A site made mostly of loops asks a binder to fit an uneven mix of backbone groups, nonpolar side chains and charges. Here that site belongs to a ferredoxin from Sediminispirochaeta. All structures and binding outcomes below are computed, not measured.

Target sequence: MKYRIEIDKDVCIACGLCEHQFPNYFTIGRSHAEYLGSQPLTVEDEVTAERLDRLGQECPTSALLIVSSSSTVLR

Starting minibinder, 90 residues: SDDFELFIKAQTLLAKYLQENVSDEKLEKMENTGDDDELQEILKEVAEENPELAEVLEELEEASPDLVRRVIEIFRRITRAVRKIRRRRR

Here is the predicted structure of the unmutated complex.
């Protein structure tokens, strides 16, 4: 499963959720989260893919946008 | 790590409540309030209107009262973020 990851730095409240659940992909800077991974992010494990999709839904201000790129609109 | 999930849930419920249920005028007043005691009063009012948030805050206070205080400290940042989201949608 491939994901496009975007963080809206203007509305991120640096709550720590994304870093807590996926410390390898996110870090919390001084005022917002930063994405550290590849774009798109390839996730082969279905459980991890479900957790990532749920993380996007659980973001307090919806600043973390996690979009499946299984649609063929690439580049 | 032990009570961190409750802390995140409290922030999430608060942010979504403010986005869905609070007027722009009230958000502006809340952002400009410099008194944490006033913010704590507002949080209590919000919790009375949102049973899920009230339950989470009760569990969090029993487990880690310091994290409840941090929710109050972040409250102003949440308010500011919600106002930015709404300005974009106008």
């Amino acid at each position: 499963m491939k994901y496009r990851i975007e963080i809206d730095k203007d509305v991120c409240i640096a709550c720590g959720l994304c870093e807590h659940q996926f410390p390898n992909y996110f870090t919390i800077g001084r005022s917002h989260a930063e994405y550290l991974g590849s774009q798109p992010l390839t996730v082969e494990d279905e459980v991890t893919a479900e957790r990532l999709d749920r993380l996007g839904q659980e973001c307090p201000t919806s600043a973390l946008l996690i979009v499946s790129s299984s649609s063929t609109v690439l580049r | 790590s032990d009570d961190f999930e409750l802390f995140i849930k409290a922030q999430t419920l608060l942010a979504k409540y403010l986005q869905e249920n609070v007027s722009d005028e009230k958000l502006e007043k809340m952002e400009n309030t410099g008194d944490d005691d006033e913010l704590q009063e507002i949080l209590k009012e919000v919790a009375e209107e949102n049973p899920e948030l009230a339950e989470v805050l009760e569990e969090l206070e029993e487990a880690s009262p310091d994290l409840v205080r941090r929710v109050i400290e972040i409250f102003r940042r949440i308010t500011r973020a919600v106002r930015k989201i709404r300005r974009r949608r106008r």

Each variant is compared with the reference, the best design so far. Residues belong to the binder unless marked as the target's.

## Variant 1: F4V, Q11M, Q19M

In helix 1, F4 packs against target G16 and H20, Q11 grazes target I13, C15 and P60, and Q19 hydrogen-bonds to the target P60 backbone. The edits are predicted to be harmless but bring no gain, and are dropped. M11 rests on target I13 and C15, perhaps offsetting the lost bond and G16 contact.

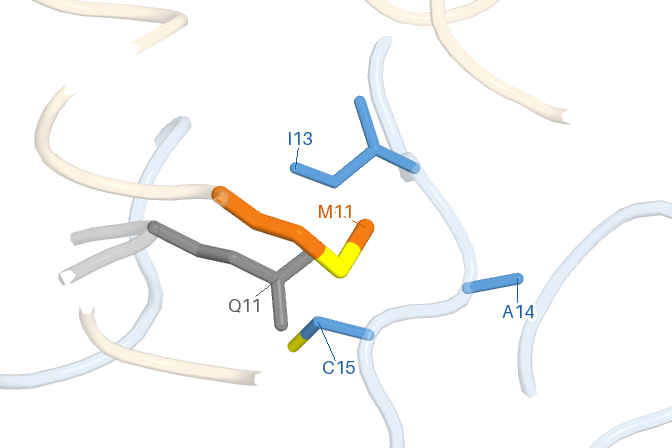
Q11M beside target I13, A14 and C15, with the old side chain gray, the new one orange and target residues blue. Throughout, dashed lines are the polar contacts of just the one model drawn; the discussion ignores those that don't recur across predictions.

## Variant 2: I8V, Q11Y

I8 lies against target C15 and L17, near the lightly engaged Q11. Computed binding holds about level, and the reference stays. Y11 covers target I13, C15 and P60 while V8 keeps only L17, so gain and loss may cancel.

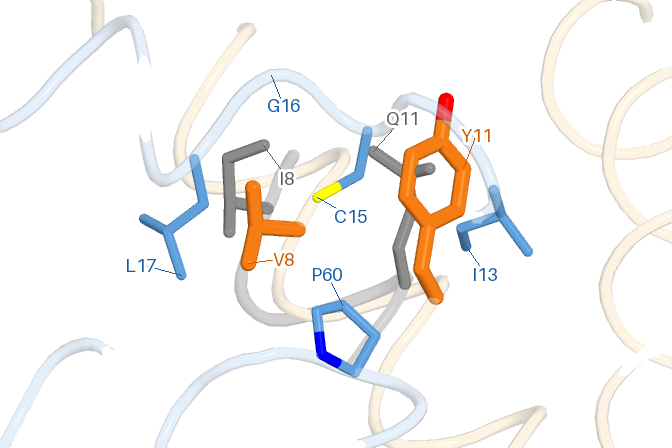
Q11Y and I8V with target I13, C15, L17 and P60.

## Variant 3: E5T, F7M

E5 just reaches target H20, and F7 skims target C15. The pair is predicted to be helpful and enters the reference. Neither new residue holds a steady target contact, so the contacts leave the gain unexplained.

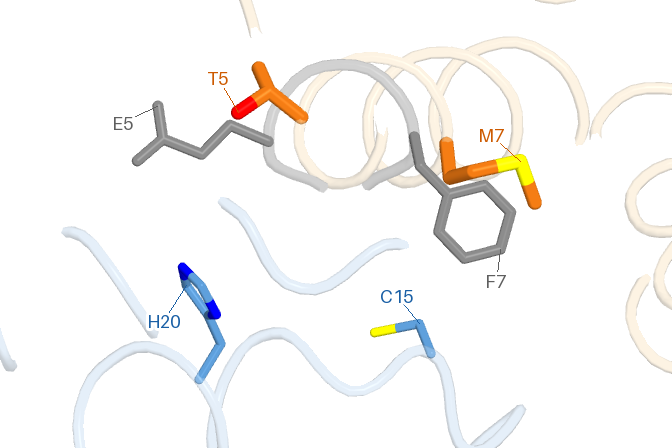
E5T and F7M with target C15 and H20.

## Variant 4: R77L, R88D

In helix 5, R77 lies against target I13 and bonds to its backbone, while R88 forms salt bridges with target D8 and D10. The edits are expected to hurt and are discarded. The binder can no longer be placed reliably. Charge repulsion at D88 or the loss of a donor at 77 could be responsible.

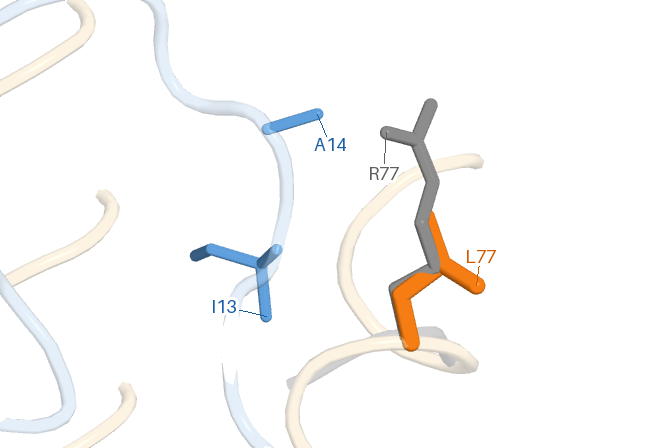
R77L with target I13 and A14.

## Variant 5: R77N

This edit shortens the residue bonded to target I13. Computed binding goes down, so the reference is unchanged. N77 keeps the packing but loses the bond, and K84 loses its bond to the target D10 backbone. In this setting, asparagine probably falls short of its partner.

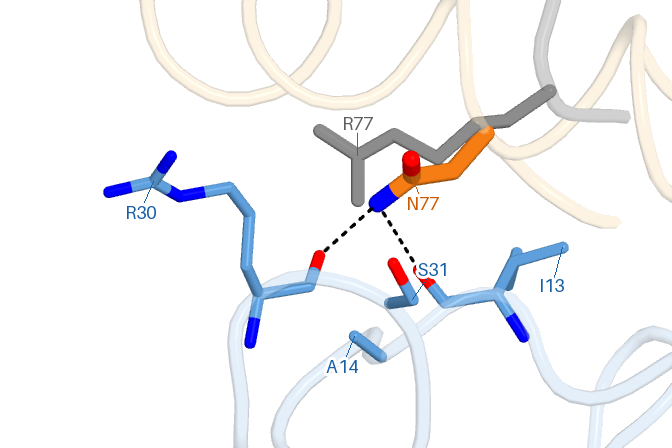
R77N with target I13, A14, R30 and S31.

## Variant 6: Q11H, A15V

In the reference, Q11 rests on target I13 and C15, and A15 brushes target P60 and T61. The edits are predicted to improve binding and are kept. H11 extends to P60, and V15 settles against P60 and T61. Fuller packing on this loop likely helps, though neither edit is isolated.

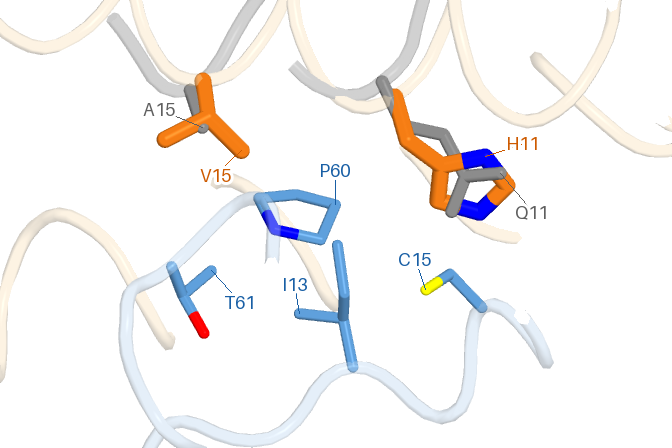
Q11H and A15V with target I13, C15, P60 and T61.

## Variant 7: I78M, K84V

I78 contacts target I13, while K84 lies along target D10 and bonds to its backbone. Predicted to be harmful, the pair is dropped. M78 still meets I13, and V84 shifts to target V11 without the bond. I74 gains packing on target I13 and R77 a bond to the target R30 backbone, which apparently cannot offset a poorer methionine fit or the lost bond.

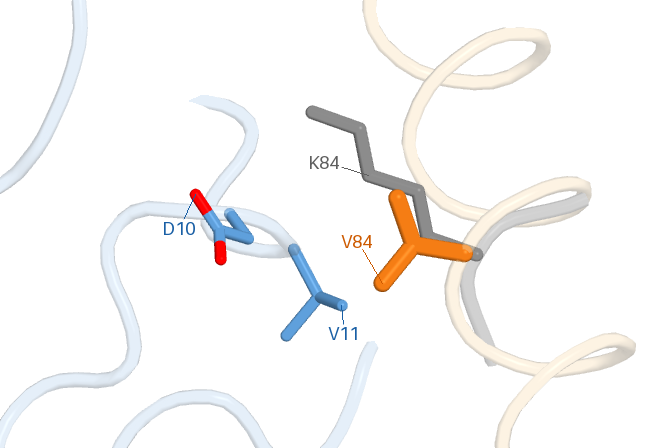
K84V with target D10 and V11.

## Variant 8: K16Q

K16, in helix 1, has no persistent target contact. The edit is predicted to be neutral and is not retained. Q16 is equally unengaged, which probably explains the result.

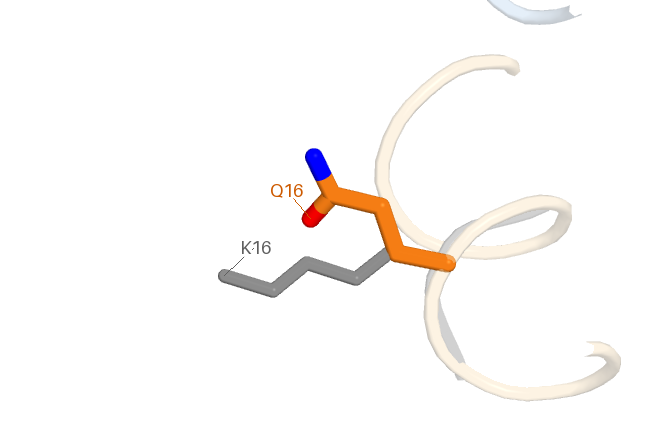
K16Q, with no target residue close enough to draw.

## Variant 9: L39I, I74N, R77N

L39 in helix 3 and I74 in helix 5 lack steady target contacts, whereas R77 bonds to target I13. Computed binding goes up, and all three edits carry forward.

A hydrogen-bond network now follows the target backbone. N74 bonds to target A14, and N77 to target I13 and R30 while also packing against S31. The unedited R70 reaches target C15 and R80 gains target D10 and C12, although K84 loses its bond. Since R77N alone is predicted to hurt, its value seems to depend on its surroundings, plausibly N74.

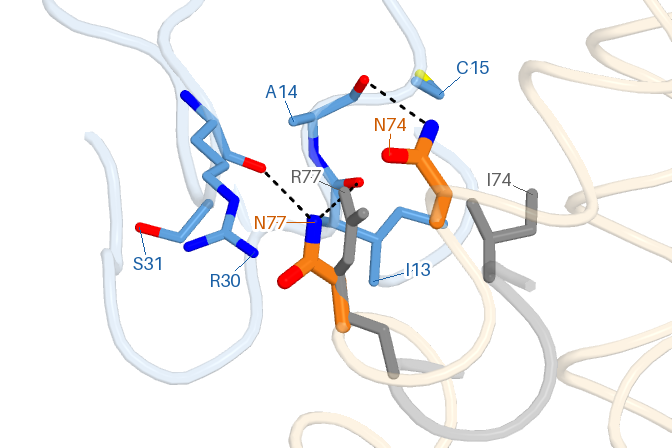
R77N and I74N with target I13, A14, C15, R30 and S31.

## Variant 10: F4L, A81D

F4 covers target G16, L17 and H20, and A81 sits against target V11. Computed binding falls sharply, and the edits are rejected. No dependable pose emerges. Forcing a carboxylate against valine is a likely cause, but losing the aromatic ring may also matter.

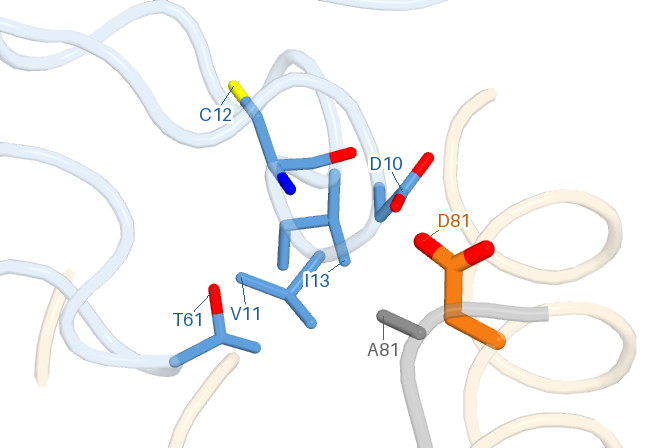
A81D with target D10, V11, C12, I13 and T61.

## Variant 11: R80W

R80 bonds to the backbone of target D10, C12 and S31. Replacing it is predicted to impair binding severely, so arginine stays. W80 merely leans on D10, and N77 also loses its backbone bonds. Tryptophan apparently cannot replace the spread of donors with which arginine supports the network.

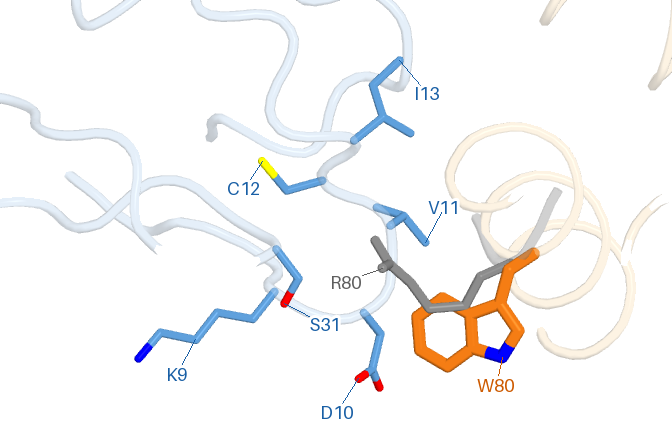
R80W with target D10, C12, I13 and S31.

## Variant 12: I8F, T12R

I8 packs against target C15 and L17, and T12 grazes target P60. The pair is expected to hurt and is set aside. F8 spreads onto target G16 and H20, R12 meets P60, and I85 gains target T61. However, F4 loses target G16 and L17, and N74 loses its bond, suggesting that the added bulk displaces useful contacts.

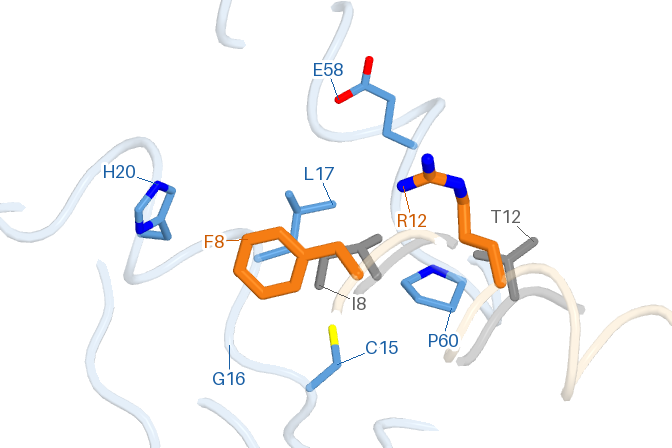
I8F and T12R with target C15, G16, L17, H20 and P60.

## Variant 13: N74L, R80V

N74 bonds to the target backbone at A14, and R80 at D10, C12 and S31. These edits are predicted to be very harmful and are dropped. L74 touches target C15, V80 disengages, and N77 loses target R30 and S31. Nonpolar side chains cannot supply the hydrogen bonds, which likely accounts for the decline.

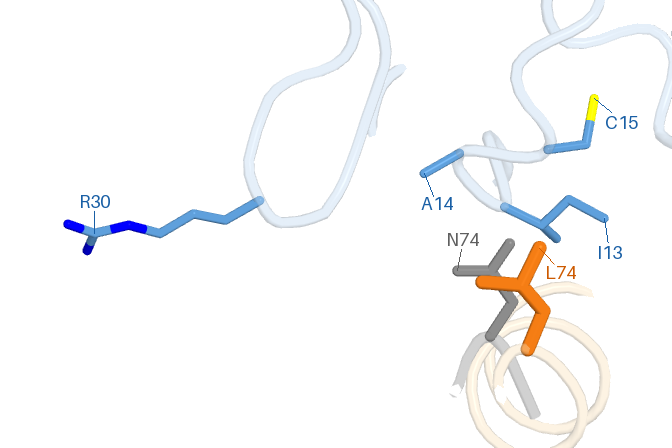
N74L with target I13, A14, C15 and R30.

## Variant 14: K84V

K84 now rests on target D10 without a hydrogen bond. The edit is expected to help and joins the reference. V84 contacts both target D10 and V11, probably adding nonpolar packing at little cost. In variant 7, by contrast, the same edit sacrifices a bond and comes with I78M.

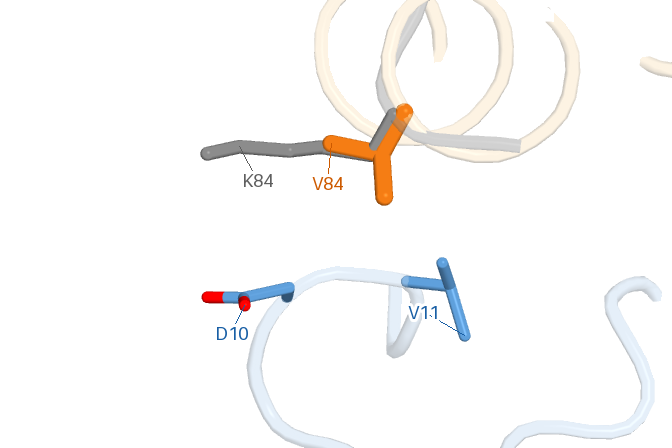
K84V with target D10 and V11.

## Variant 15: R70W

R70 bonds to the target C15 backbone. With tryptophan, computed binding goes down, so R70 remains. W70 bonds to the backbone of target A14 instead and packs against C15, G16 and I28, while N77 loses its bond to target I13. The extra packing seems not to repay the disturbed network.

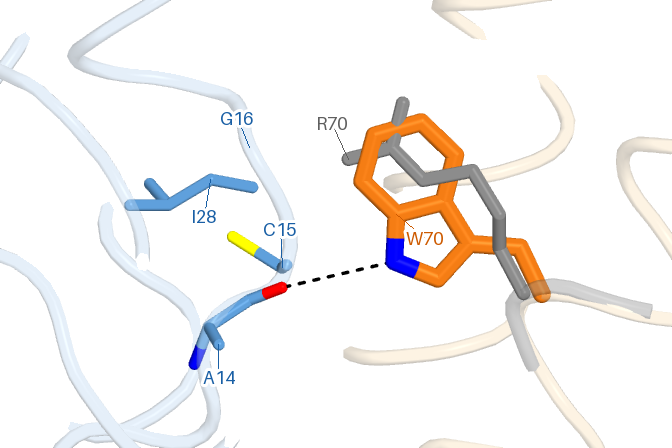
R70W with target A14, C15, G16 and I28.

## Variant 16: L43I, D66E, I72V

L43 in helix 3, and D66 and I72 in helix 5, make no lasting target contact. Computed binding is essentially unchanged, and the reference stands. The replacements also stay off the target and are probably conservative enough to preserve the fold.

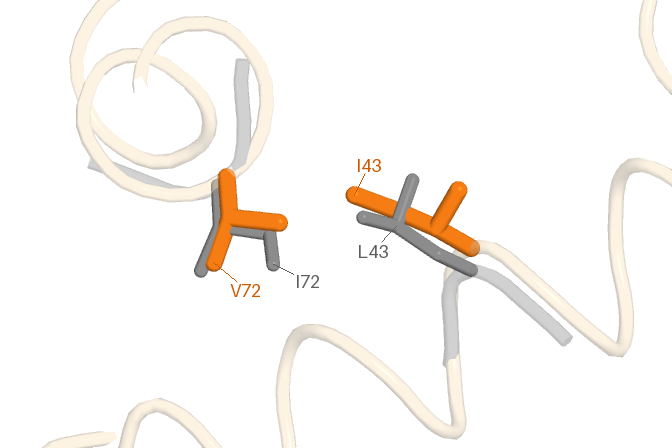
L43I and I72V, with no target residue close enough to draw.

## Variant 17: N77S

N77 bonds to the backbone of target I13 and R30 and touches target S31. The edit is predicted to impair binding and is not kept. S77 only grazes I13, and R80 loses its bonds to target C12 and S31. Serine is likely too short to hold this part of the network together.

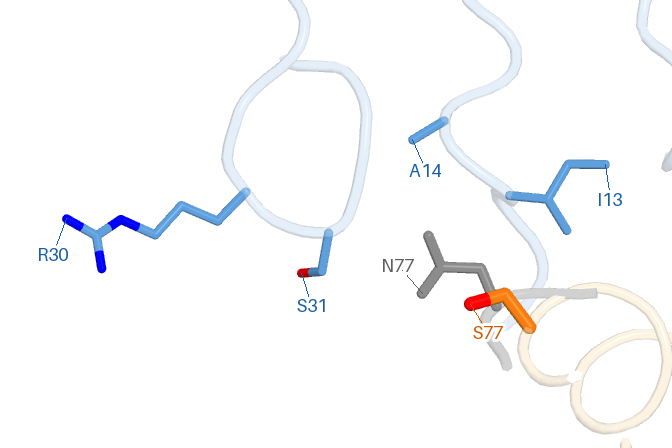
N77S with target I13, A14, R30 and S31.

## What the predictions favor

The best design is variant 14, whose predicted binding is far better than the start's, with a confidently modelled interface. It carries E5T, F7M, Q11H, A15V, L39I, I74N, R77N and K84V.

Final sequence: SDDFTLMIKAHTLLVKYLQENVSDEKLEKMENTGDDDEIQEILKEVAEENPELAEVLEELEEASPDLVRRVIENFRNITRAVRVIRRRRR

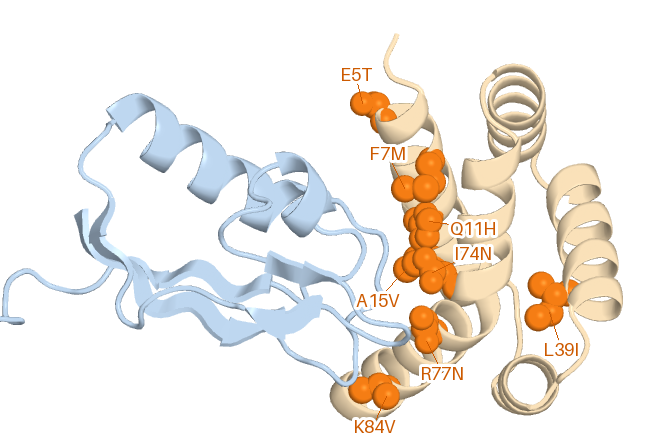
The final complex, with the target pale blue, the binder pale orange and side chains that differ from the start as orange spheres.

The predictions chiefly favor polar side chains on helix 5 that reach the target's loop backbone: arginine at 70 and 80, and asparagine at 74 and 77. These appear to work as a set. Beside them, I78, A81, V84 and I85 give nonpolar cover to target V11 and I13, and the positive R88 pairs with target D8 and D10. On helix 1, the models favor an aromatic F4 and a moderately sized I8 around target L17, with H11 on target I13, C15 and P60 and a compact V15 on target T61.

The predictions argue against trading backbone hydrogen bonds for hydrophobic bulk, especially at 80, and against shortening 77 to serine. Acidic residues at 81 or 88 and larger ones at 8 and 12 also look unfavorable, although that evidence comes only from combined edits.